Redesigning a nanobody against a Bacteroides tetratricopeptide repeat protein

The target is a tetratricopeptide repeat protein from Bacteroides stercoris: MKWFILSFIGVLLWSCQGKTSSGTDGDEQVSVPDTVLAYKYKESGKKKSANGNQHGAIDDYTKAICFNPNYDTAYHNRGVVKAAIGDYNGAISDYNKAIEIIRKYVFRRTWI

The starting nanobody, numbered sequentially rather than by an antibody scheme: QVQLQESGGGLEQPGGSLRLSCATSGVITSFSLIGWYRQAPGKQRELVATFILEDDTEYADFVEGRFTISRDNAKNTVYLQMNGLRPEDTAVYYCHAATGYDGDGEYQDYWGQGTQVTVSS

Here is the predicted structure of the unmutated complex.
């Protein structure tokens, strides 16, 4: 049972927990507070984009989303960079996801 | 701690115009939401208009094209241009900002103290 995880050979280490989300072998990343790592990667991606490293920025935003799947600004920023390098379908998908997350929040605001 | 300060409310005639301003103490582009809600007497607070991230906007249906949200990022200020005012627009207008999921996985809301808009009947 545990050795089926060995199929991680050749798996991209940066894929979301889909590669490591089995959790059966106790992948050490799953025990860390995900939102802290997500923030670190989002900020790193922002710096890379500002320096013209667009593919590195996409990779970092992807890691941020992996650690926090509800990270609206990471989705949005990844979409902007994808558009800049001509990945328009990826950009639209990311932008729509960011808006979806935020719109749920907007329509729940009430205050009496 | 982010502080929001509204200004520009007042008394106006039907069909008139007002421009609301909201100065923020934070970097306005760091918010996932920055915009306006209103609360009329005896009613729940409701969305008027908001920016979603950088370029998207959301307007409530009752706005019917009469109000326009805008911002000046260098001044960390968001505006609401209100045209074609009606008596039913009478309410306290609140500036609102929210950060997205950062750190603790929860949205953090910030509200101003509100500015009164009164449209005579």
């Amino acid at each position: 049972m545990k050795w089926f995880i060995l199929s991680f050979i050749g798996v991209l280490l940066w894929s979301c927990q889909g590669k490591t989300s089995s959790g059966t072998d106790g992948d050490e990343q799953v025990s860390v507070p995900d939102t802290v790592l997500a923030y670190k990667y989002k900020e790193s991606g922002k710096k890379k984009s500002a320096n013209g490293n667009q593919h590195g920025a996409i990779d970092d935003y992807t890691k941020a989303i992996c650690f926090n799947p509800n990270y609206d600004t990471a989705y949005h920023n990844r979409g902007v960079v994808k558009a800049a390098i001509g990945d328009y379908n990826g950009a639209i998908s990311d932008y729509n996801k960011a808006i979806e997350i935020i719109r749920k929040y907007v329509f729940r605001r009430t205050w009496i | 701690q982010v502080q929001l300060q509204e200004s520009g409310g007042g008394l106006e005639q039907p069909g008139g115009s007002l421009r609301l301003s909201c100065a923020t103490s934070g970097v306005i582009t760091s918010f996932s939401l920055i915009g306006w809600y209103r609360q009329a007497p005896g009613k729940q607070r409701e969305l008027v208009a908001t920016f979603i991230l950088e370029d998207d906007t959301e307007y409530a249906d009752f706005v019917e094209g009469r109000f326009t949200i805008s911002r000046d990022n260098a001044k960390n200020t968001v505006y609401l241009q209100m045209n074609g005012l009606r008596p039913e627009d009478t309410a306290v207008y609140y500036c609102h900002a929210a950060t997205g999921y950062d750190g603790d996985g929860e949205y953090q809301d910030y509200w101003g103290q509100g500015t009164q808009v009164t449209v005579s009947s």

All structures and changes in binding here come from computation, not experiment.

What happens with aspartate in place of the binder's Ser32 and valine in place of its Glu58? Ser32 hydrogen-bonds to target Asp72, and Glu58 forms a salt bridge with target Arg103. Predicted affinity is about the same, so the starting design remains the current lead. Asp32 loses the hydrogen bond, while Val58 rests against target Arg103 and Phe107, so new packing may offset the lost polar contacts.

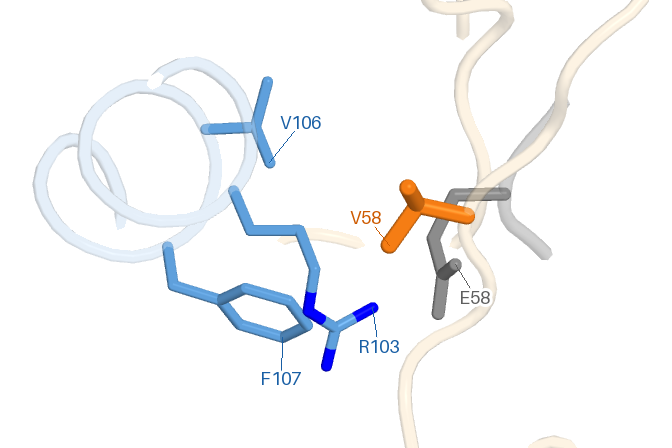
Valine in place of Glu58 beside target Arg103, Val106 and Phe107, with the old side chain gray, the new one orange and target residues blue. The close-ups each come from a single predicted structure, whose polar contacts are dashed; the text counts only contacts that most of the models share.

What about glycine in place of Glu54, which lies against target His76, and alanine in place of the salt-bridging Glu58? The pair is predicted to diminish binding. No reliable bound arrangement emerges, though trimming both side chains plausibly removes useful contact.

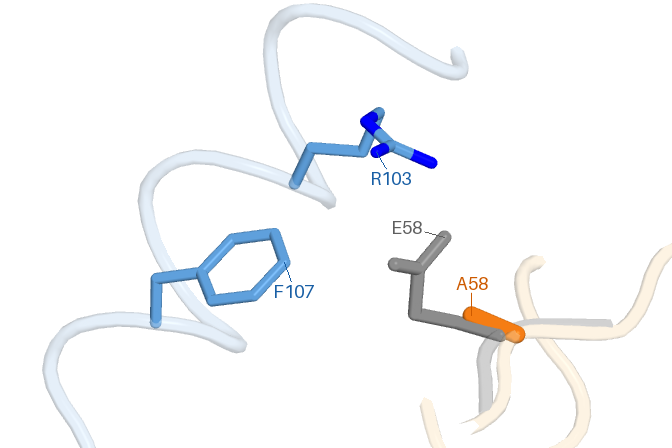
Alanine in place of Glu58, overlaid on the earlier pose, near target Arg103 and Phe107.

How does the binder fare with phenylalanine in place of Leu33, valine in place of Thr50, asparagine in place of Leu53 and aspartate in place of Glu58? Together the originals touch target His76, Ile102, Arg103, Tyr105 and Val106. Predicted affinity is lower. The complex is too uncertain to single out a cause.

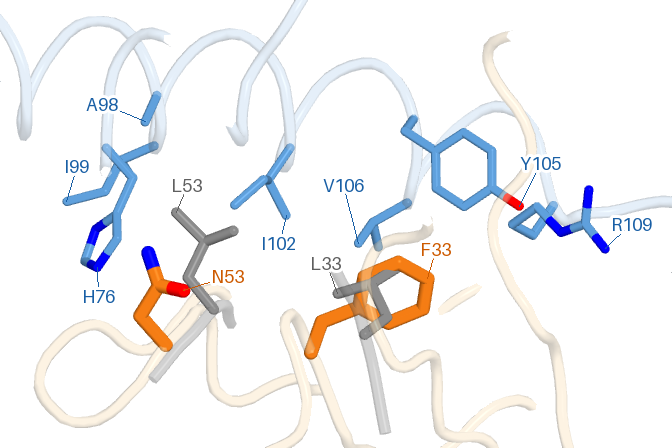
Phenylalanine in place of Leu33 and asparagine in place of Leu53, near target His76, Ile102 and Tyr105.

What comes of tyrosine in place of Glu58 and glutamate in place of Asp109? The original acids pair with target Arg103 and Arg109 respectively, and Asp109 also hydrogen-bonds to target Tyr105. The modelled interface deteriorates. With no dependable geometry to inspect, the reason stays open.

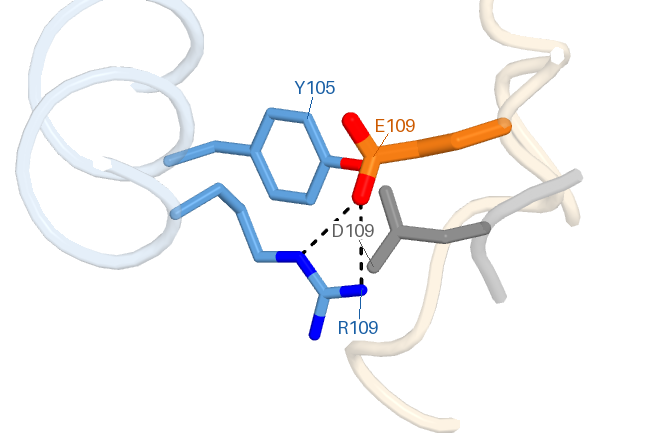
Glutamate in place of Asp109, beside target Tyr105 and Arg109.

What does leucine in place of Asp55 do, alongside asparagine in place of Gly100? Asp55 has no consistent partner, and Gly100 only grazes target Asp72. Predicted affinity is higher, and this variant becomes the current lead. Leu55 settles against target His76, Tyr95 and Ile99, while Asn100 makes only glancing contacts. Covering that largely nonpolar patch is the likelier explanation, although the replacements are not tested separately.

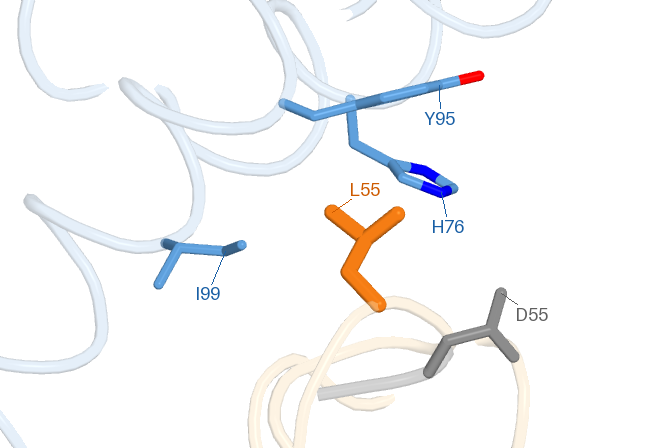
Leucine in place of Asp55, with the old binder overlaid on the new pose, near target His76, Tyr95 and Ile99.

What follows from asparagine in place of Ser32, histidine in place of Leu33, leucine in place of Asp102 and histidine in place of Asp104? The first two originals contact target Asp72, Ile102, Tyr105 and Val106, and the aspartates lie by target Thr35. The modelled interface deteriorates sharply. Asn32 and His33 keep their predecessors' partners, but binder Leu55 leaves its patch, which may account for the drop.

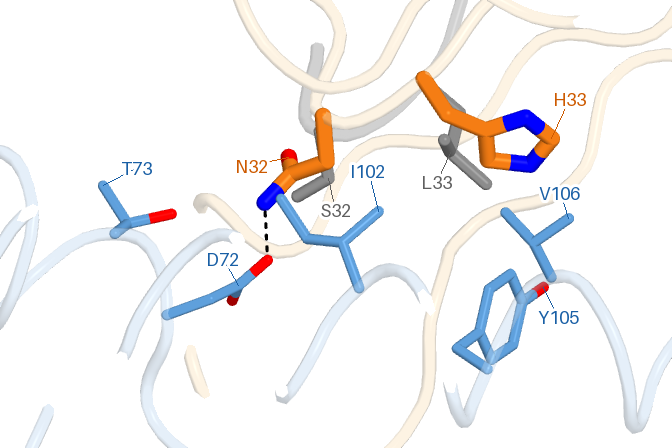
Histidine in place of Leu33 and asparagine in place of Ser32, near target Asp72, Ile102, Tyr105 and Val106.

How about leucine in place of both Thr50 and Glu58? Thr50 now lacks a regular contact, while Glu58 still pairs with target Arg103. This is predicted to boost binding, and both leucines join the current lead. Leu50 meets target Val106, and Leu58 brushes target Arg103 and Val106. Nonpolar cover around that valine seems to outweigh the lost salt bridge.

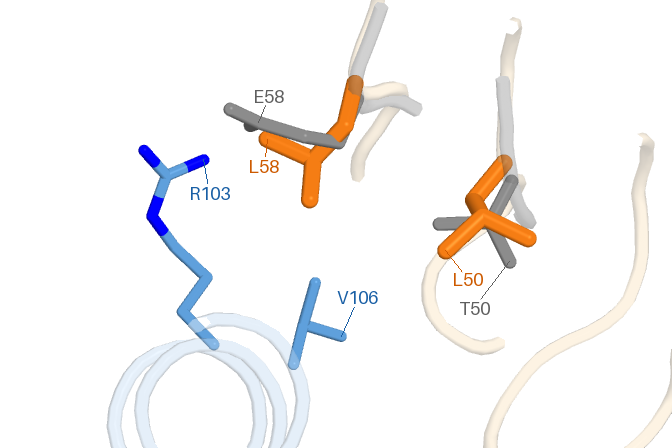
Leucines in place of Thr50 and Glu58, beside target Arg103 and Val106.

What is the effect of phenylalanine in place of Leu33 and lysine in place of Asp56? Leu33 sits against target Ile102, Tyr105 and Val106, while Asp56 touches target Ile99 and pairs with target Arg103. Predicted affinity is much lower. The packing partners remain, but the salt bridge and two hydrogen bonds from the binder's CDR3 loop disappear. Lysine may repel the arginine, and the larger ring may fit poorly.

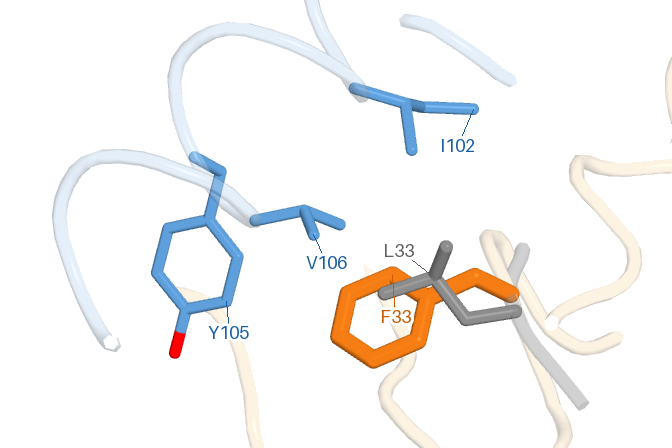
Phenylalanine in place of Leu33, beside target Ile102, Tyr105 and Val106.

What if the binder has phenylalanine in place of Leu58, glycine in place of Asn100, threonine in place of Tyr101 and serine in place of Tyr107? The first two touch the target lightly, Tyr101's backbone bonds to target Tyr71, and Tyr107 bonds to target Asp72 while leaning on target Tyr105. The set is predicted to diminish binding greatly. Its placement is unresolved, so the lost aromatic rings are only suspects.

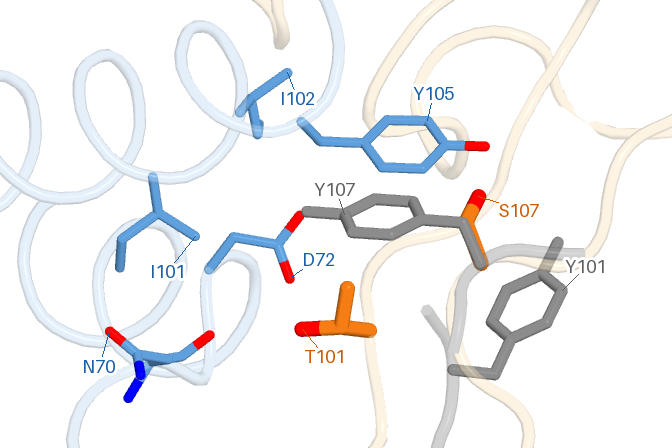
Threonine in place of Tyr101 and serine in place of Tyr107, overlaid on the earlier pose, near target Asn70, Asp72 and Tyr105.

And asparagine in place of Ile52, with serine in place of Asp102? Ile52 nestles among target Ile99, Ile102 and Arg103, and Asp102 meets target Tyr39. Predicted affinity is far lower. There is no trustworthy structure, but a polar amide probably suits those isoleucines poorly.

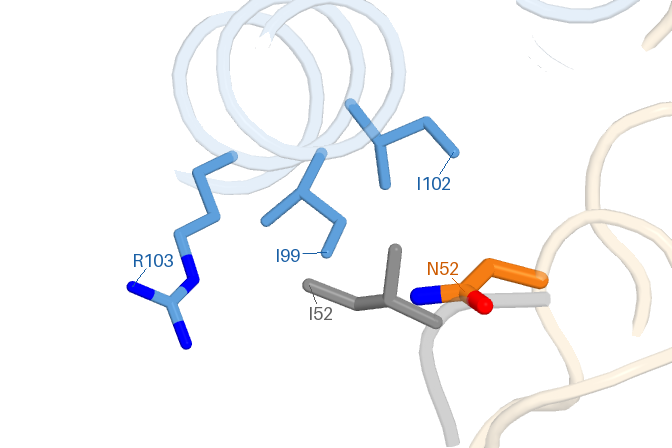
Asparagine in place of Ile52, beside target Ile99, Ile102 and Arg103.

What changes with phenylalanine in place of Asp102 and glutamate in place of Tyr107? Asp102 contacts target Tyr39, and Tyr107 spans target Asp72 and Tyr105. The modelled interface deteriorates badly. Phe102 reaches target Thr35 and Asn68, and Glu107 gains a salt bridge to target Arg109, but hydrogen bonds to target Asp72 and Tyr71 vanish. The new contacts apparently fail to compensate.

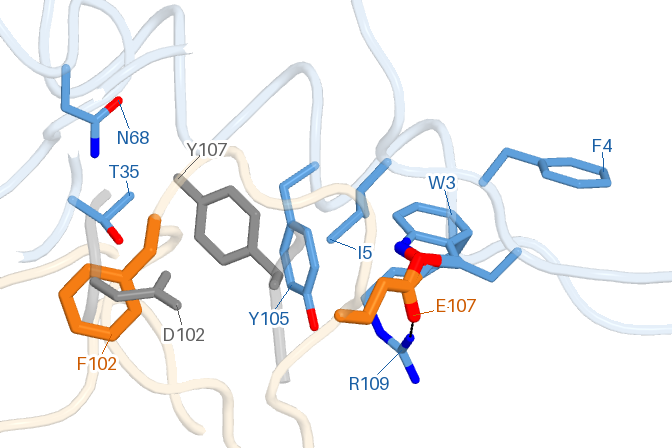
Phenylalanine in place of Asp102 and glutamate in place of Tyr107, with the old binder overlaid on the new pose, near target Thr35, Asn68, Tyr105 and Arg109.

What results from valine in place of Ser32, aspartate in place of Glu54, threonine in place of Asp104 and histidine in place of Tyr107? Ser32 and Tyr107 bond to target Asp72, Glu54 now has no stable partner, and Asp104 skims target Thr35. The modelled interface improves, and all four enter the current lead. Asp54 hydrogen-bonds to target His76, His107 keeps the tyrosine's partners, and Thr104 stays peripheral. Val32 gives up its bond but still touches target Ile102, while binder Asn100 gains bonds to target Asp72 and Thr73. This reorganized polar network may explain the gain.

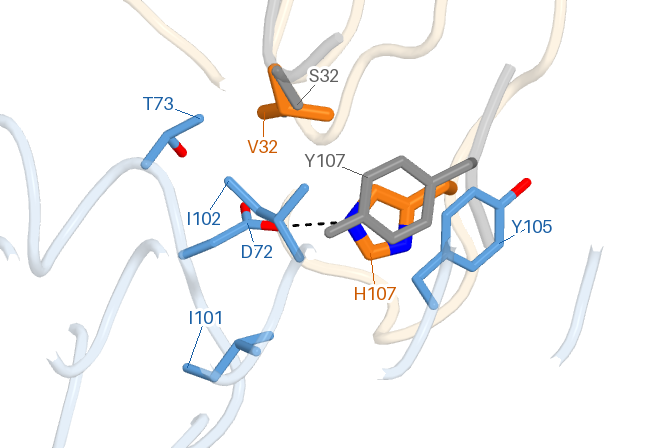
Histidine in place of Tyr107 and valine in place of Ser32, near target Asp72, Ile102 and Tyr105.

How does a variant do with leucine in place of Val32, asparagine in place of Asp54, lysine in place of Leu58 and isoleucine in place of Thr104? The originals meet target Ile102, His76, Arg103 and, faintly, Thr35, respectively. Predicted affinity is markedly lower. The binder finds no well-defined position, and repulsion between lysine and target Arg103 is just one possible cause.

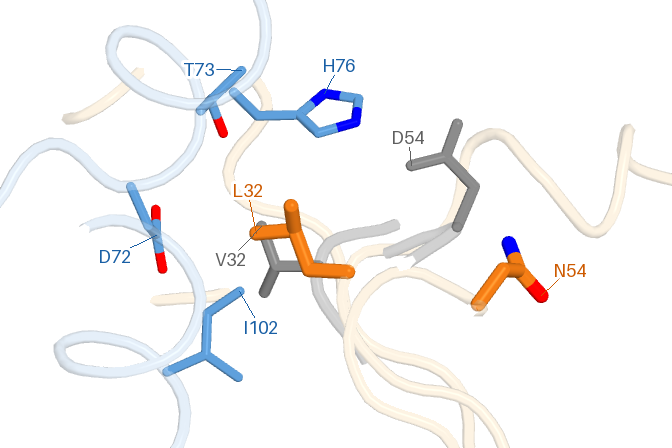
Leucine in place of Val32 and asparagine in place of Asp54, near target Asp72, His76 and Ile102.

What about tyrosine in place of Leu53 and glycine in place of Leu55? These leucines cover target His76, Tyr95, Ile99 and Ile102. The pair is predicted to diminish binding severely. Tyr53 adds hydrogen bonds to target Asp72 and the backbone of target Ala98, but Gly55 holds nothing and binder Asp56 loses its salt bridge. Uncovering the nonpolar patch probably contributes.

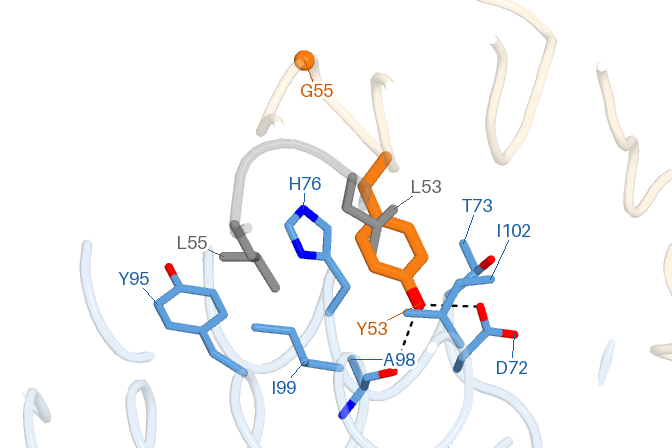
Tyrosine in place of Leu53 and glycine in place of Leu55, near target Asp72, His76, Tyr95 and Ile99.

What happens with leucine in place of Tyr101 and arginine in place of Gly103? Their backbones bond to target Tyr71 and Asn68 respectively. The variant is predicted to boost binding and becomes the current lead. Leu101 lies against target Tyr71, while the binder's new Arg103 rests on target Tyr39 and bonds through its backbone to target Thr35 and Val36. The benefit may come from how the loop sits, since the arginine forms no salt bridge.

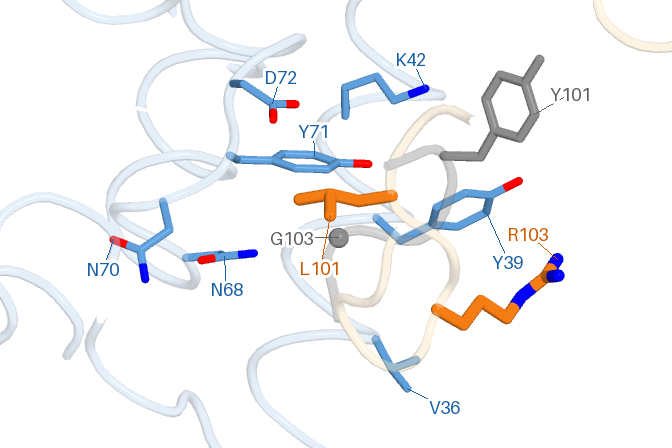
Leucine in place of Tyr101 and arginine in place of Gly103, near target Val36, Tyr39, Asn68 and Tyr71.

What comes of lysine in place of Leu33, proline in place of Asn100, valine in place of Leu101 and glutamine in place of His107? Between them, the originals contact target Tyr71, Asp72, Thr73, Ile102, Tyr105 and Val106. Predicted affinity is far lower. No clear binding mode appears, but burying a charge or constraining the loop with proline could each be costly.

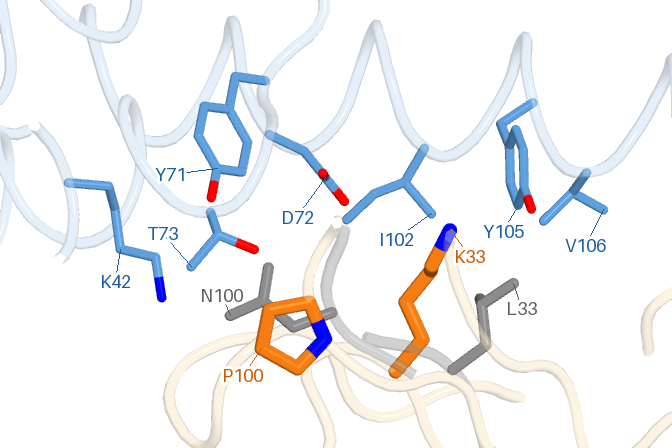
Lysine in place of Leu33 and proline in place of Asn100, near target Thr73, Ile102, Tyr105 and Val106.

How does the binder respond to glutamine in place of Leu50, threonine in place of Ile52, glycine in place of Asp54 and proline in place of Leu58? These CDR2 residues meet target Val106, Ile102, His76 and, lightly, Arg103, respectively. The modelled interface deteriorates steeply. Thr52 keeps its partner, but the other three loosen or let go, and binder Leu55 loses its patch, suggesting that the whole loop is disturbed.

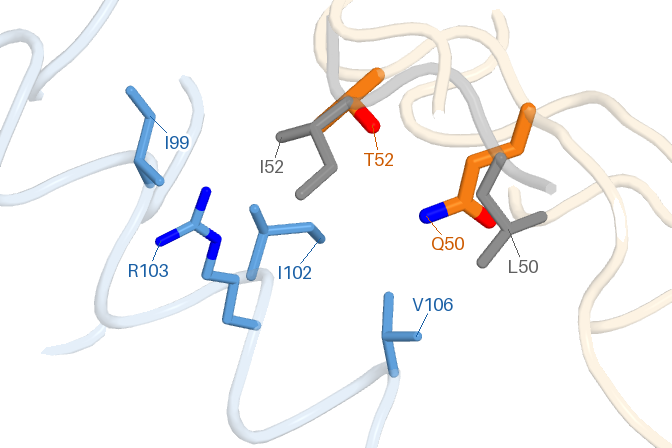
Threonine in place of Ile52 and glutamine in place of Leu50, near target Ile99, Ile102, Arg103 and Val106.

What does tyrosine in place of Leu55 do, together with glycine in place of Asp102? Leu55 covers target His76, Tyr95 and Ile99, while Asp102 just grazes target Tyr39. Predicted affinity is much lower. Tyr55 keeps the patch and bonds to target His76, but binder Asp54 loses its own bond there, and Asn100's bond shifts from target Thr73 to Asp72. These modest exchanges do not readily explain so large a drop.

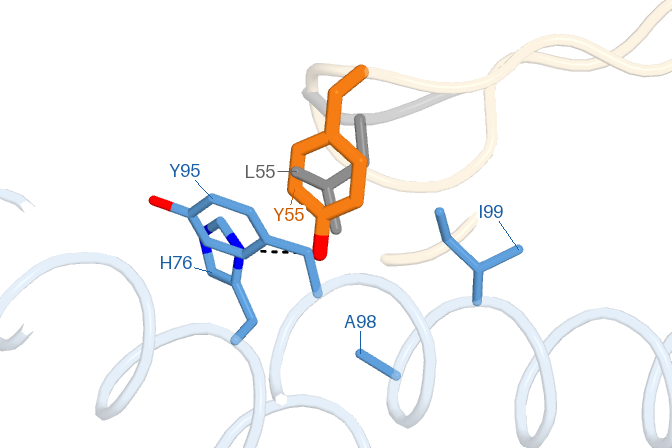
Tyrosine in place of Leu55, beside target His76, Tyr95, Ala98 and Ile99.

What about alanine in place of Leu33 and tyrosine in place of His107? Leu33 touches target Ile102, Tyr105 and Val106, and His107 spans target Asp72 and Tyr105. This is predicted to diminish binding. Tyr107 preserves the histidine's contacts, but Ala33 scarcely reaches the target, and binder Asn100 and Leu101 lose contacts too. Alanine is probably too small for this site.

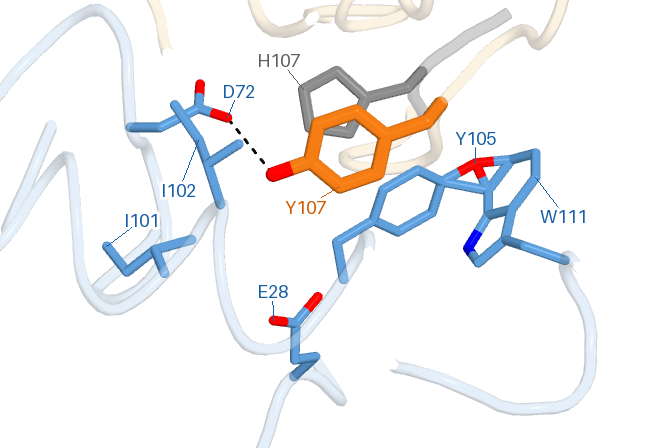
Tyrosine in place of His107, near target Asp72, Ile102 and Tyr105.

The best design overall is the variant that introduces Leu101 and Arg103 into the binder. It also carries Val32, Leu50, Asp54, Leu55, Leu58, Asn100, Thr104 and His107, and its predicted affinity is far higher than the starting nanobody's.

Its sequence: QVQLQESGGGLEQPGGSLRLSCATSGVITSFVLIGWYRQAPGKQRELVALFILDLDTLYADFVEGRFTISRDNAKNTVYLQMNGLRPEDTAVYYCHAATNLDRTGEHQDYWGQGTQVTVSS

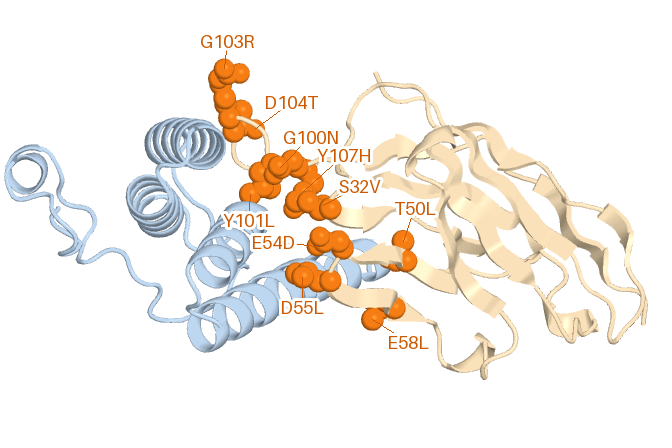
The final complex, with the target pale blue, the binder pale orange and side chains that differ from the start as orange spheres.

For this target, the predictions favor medium-sized aliphatic side chains at binder positions 33, 50, 52, 53 and 55, covering the helical surface formed by target His76, Tyr95, Ile99, Ile102, Tyr105 and Val106. Around that core they favor matched polar groups: binder Asp54 for target His76, Asp56 for target Arg103, Asn100 for target Thr73, and Asp109 for target Tyr105 and Arg109. Position 107 suits a hydrogen-bonding ring, histidine or tyrosine, that reaches both target Asp72 and Tyr105. Binder Leu101 and Arg103 extend the interface to target Tyr71 and Tyr39, while the salt bridge from position 58 appears dispensable.

The predictions disfavor variants that make the core polar, shrink it to alanine or glycine, or enlarge its leucines to aromatic rings, as well as those that put lysine near target Arg103 or remove the ring at binder position 107. Because every variant combines replacements, these preferences are patterns across designs, with no single residue's contribution isolated.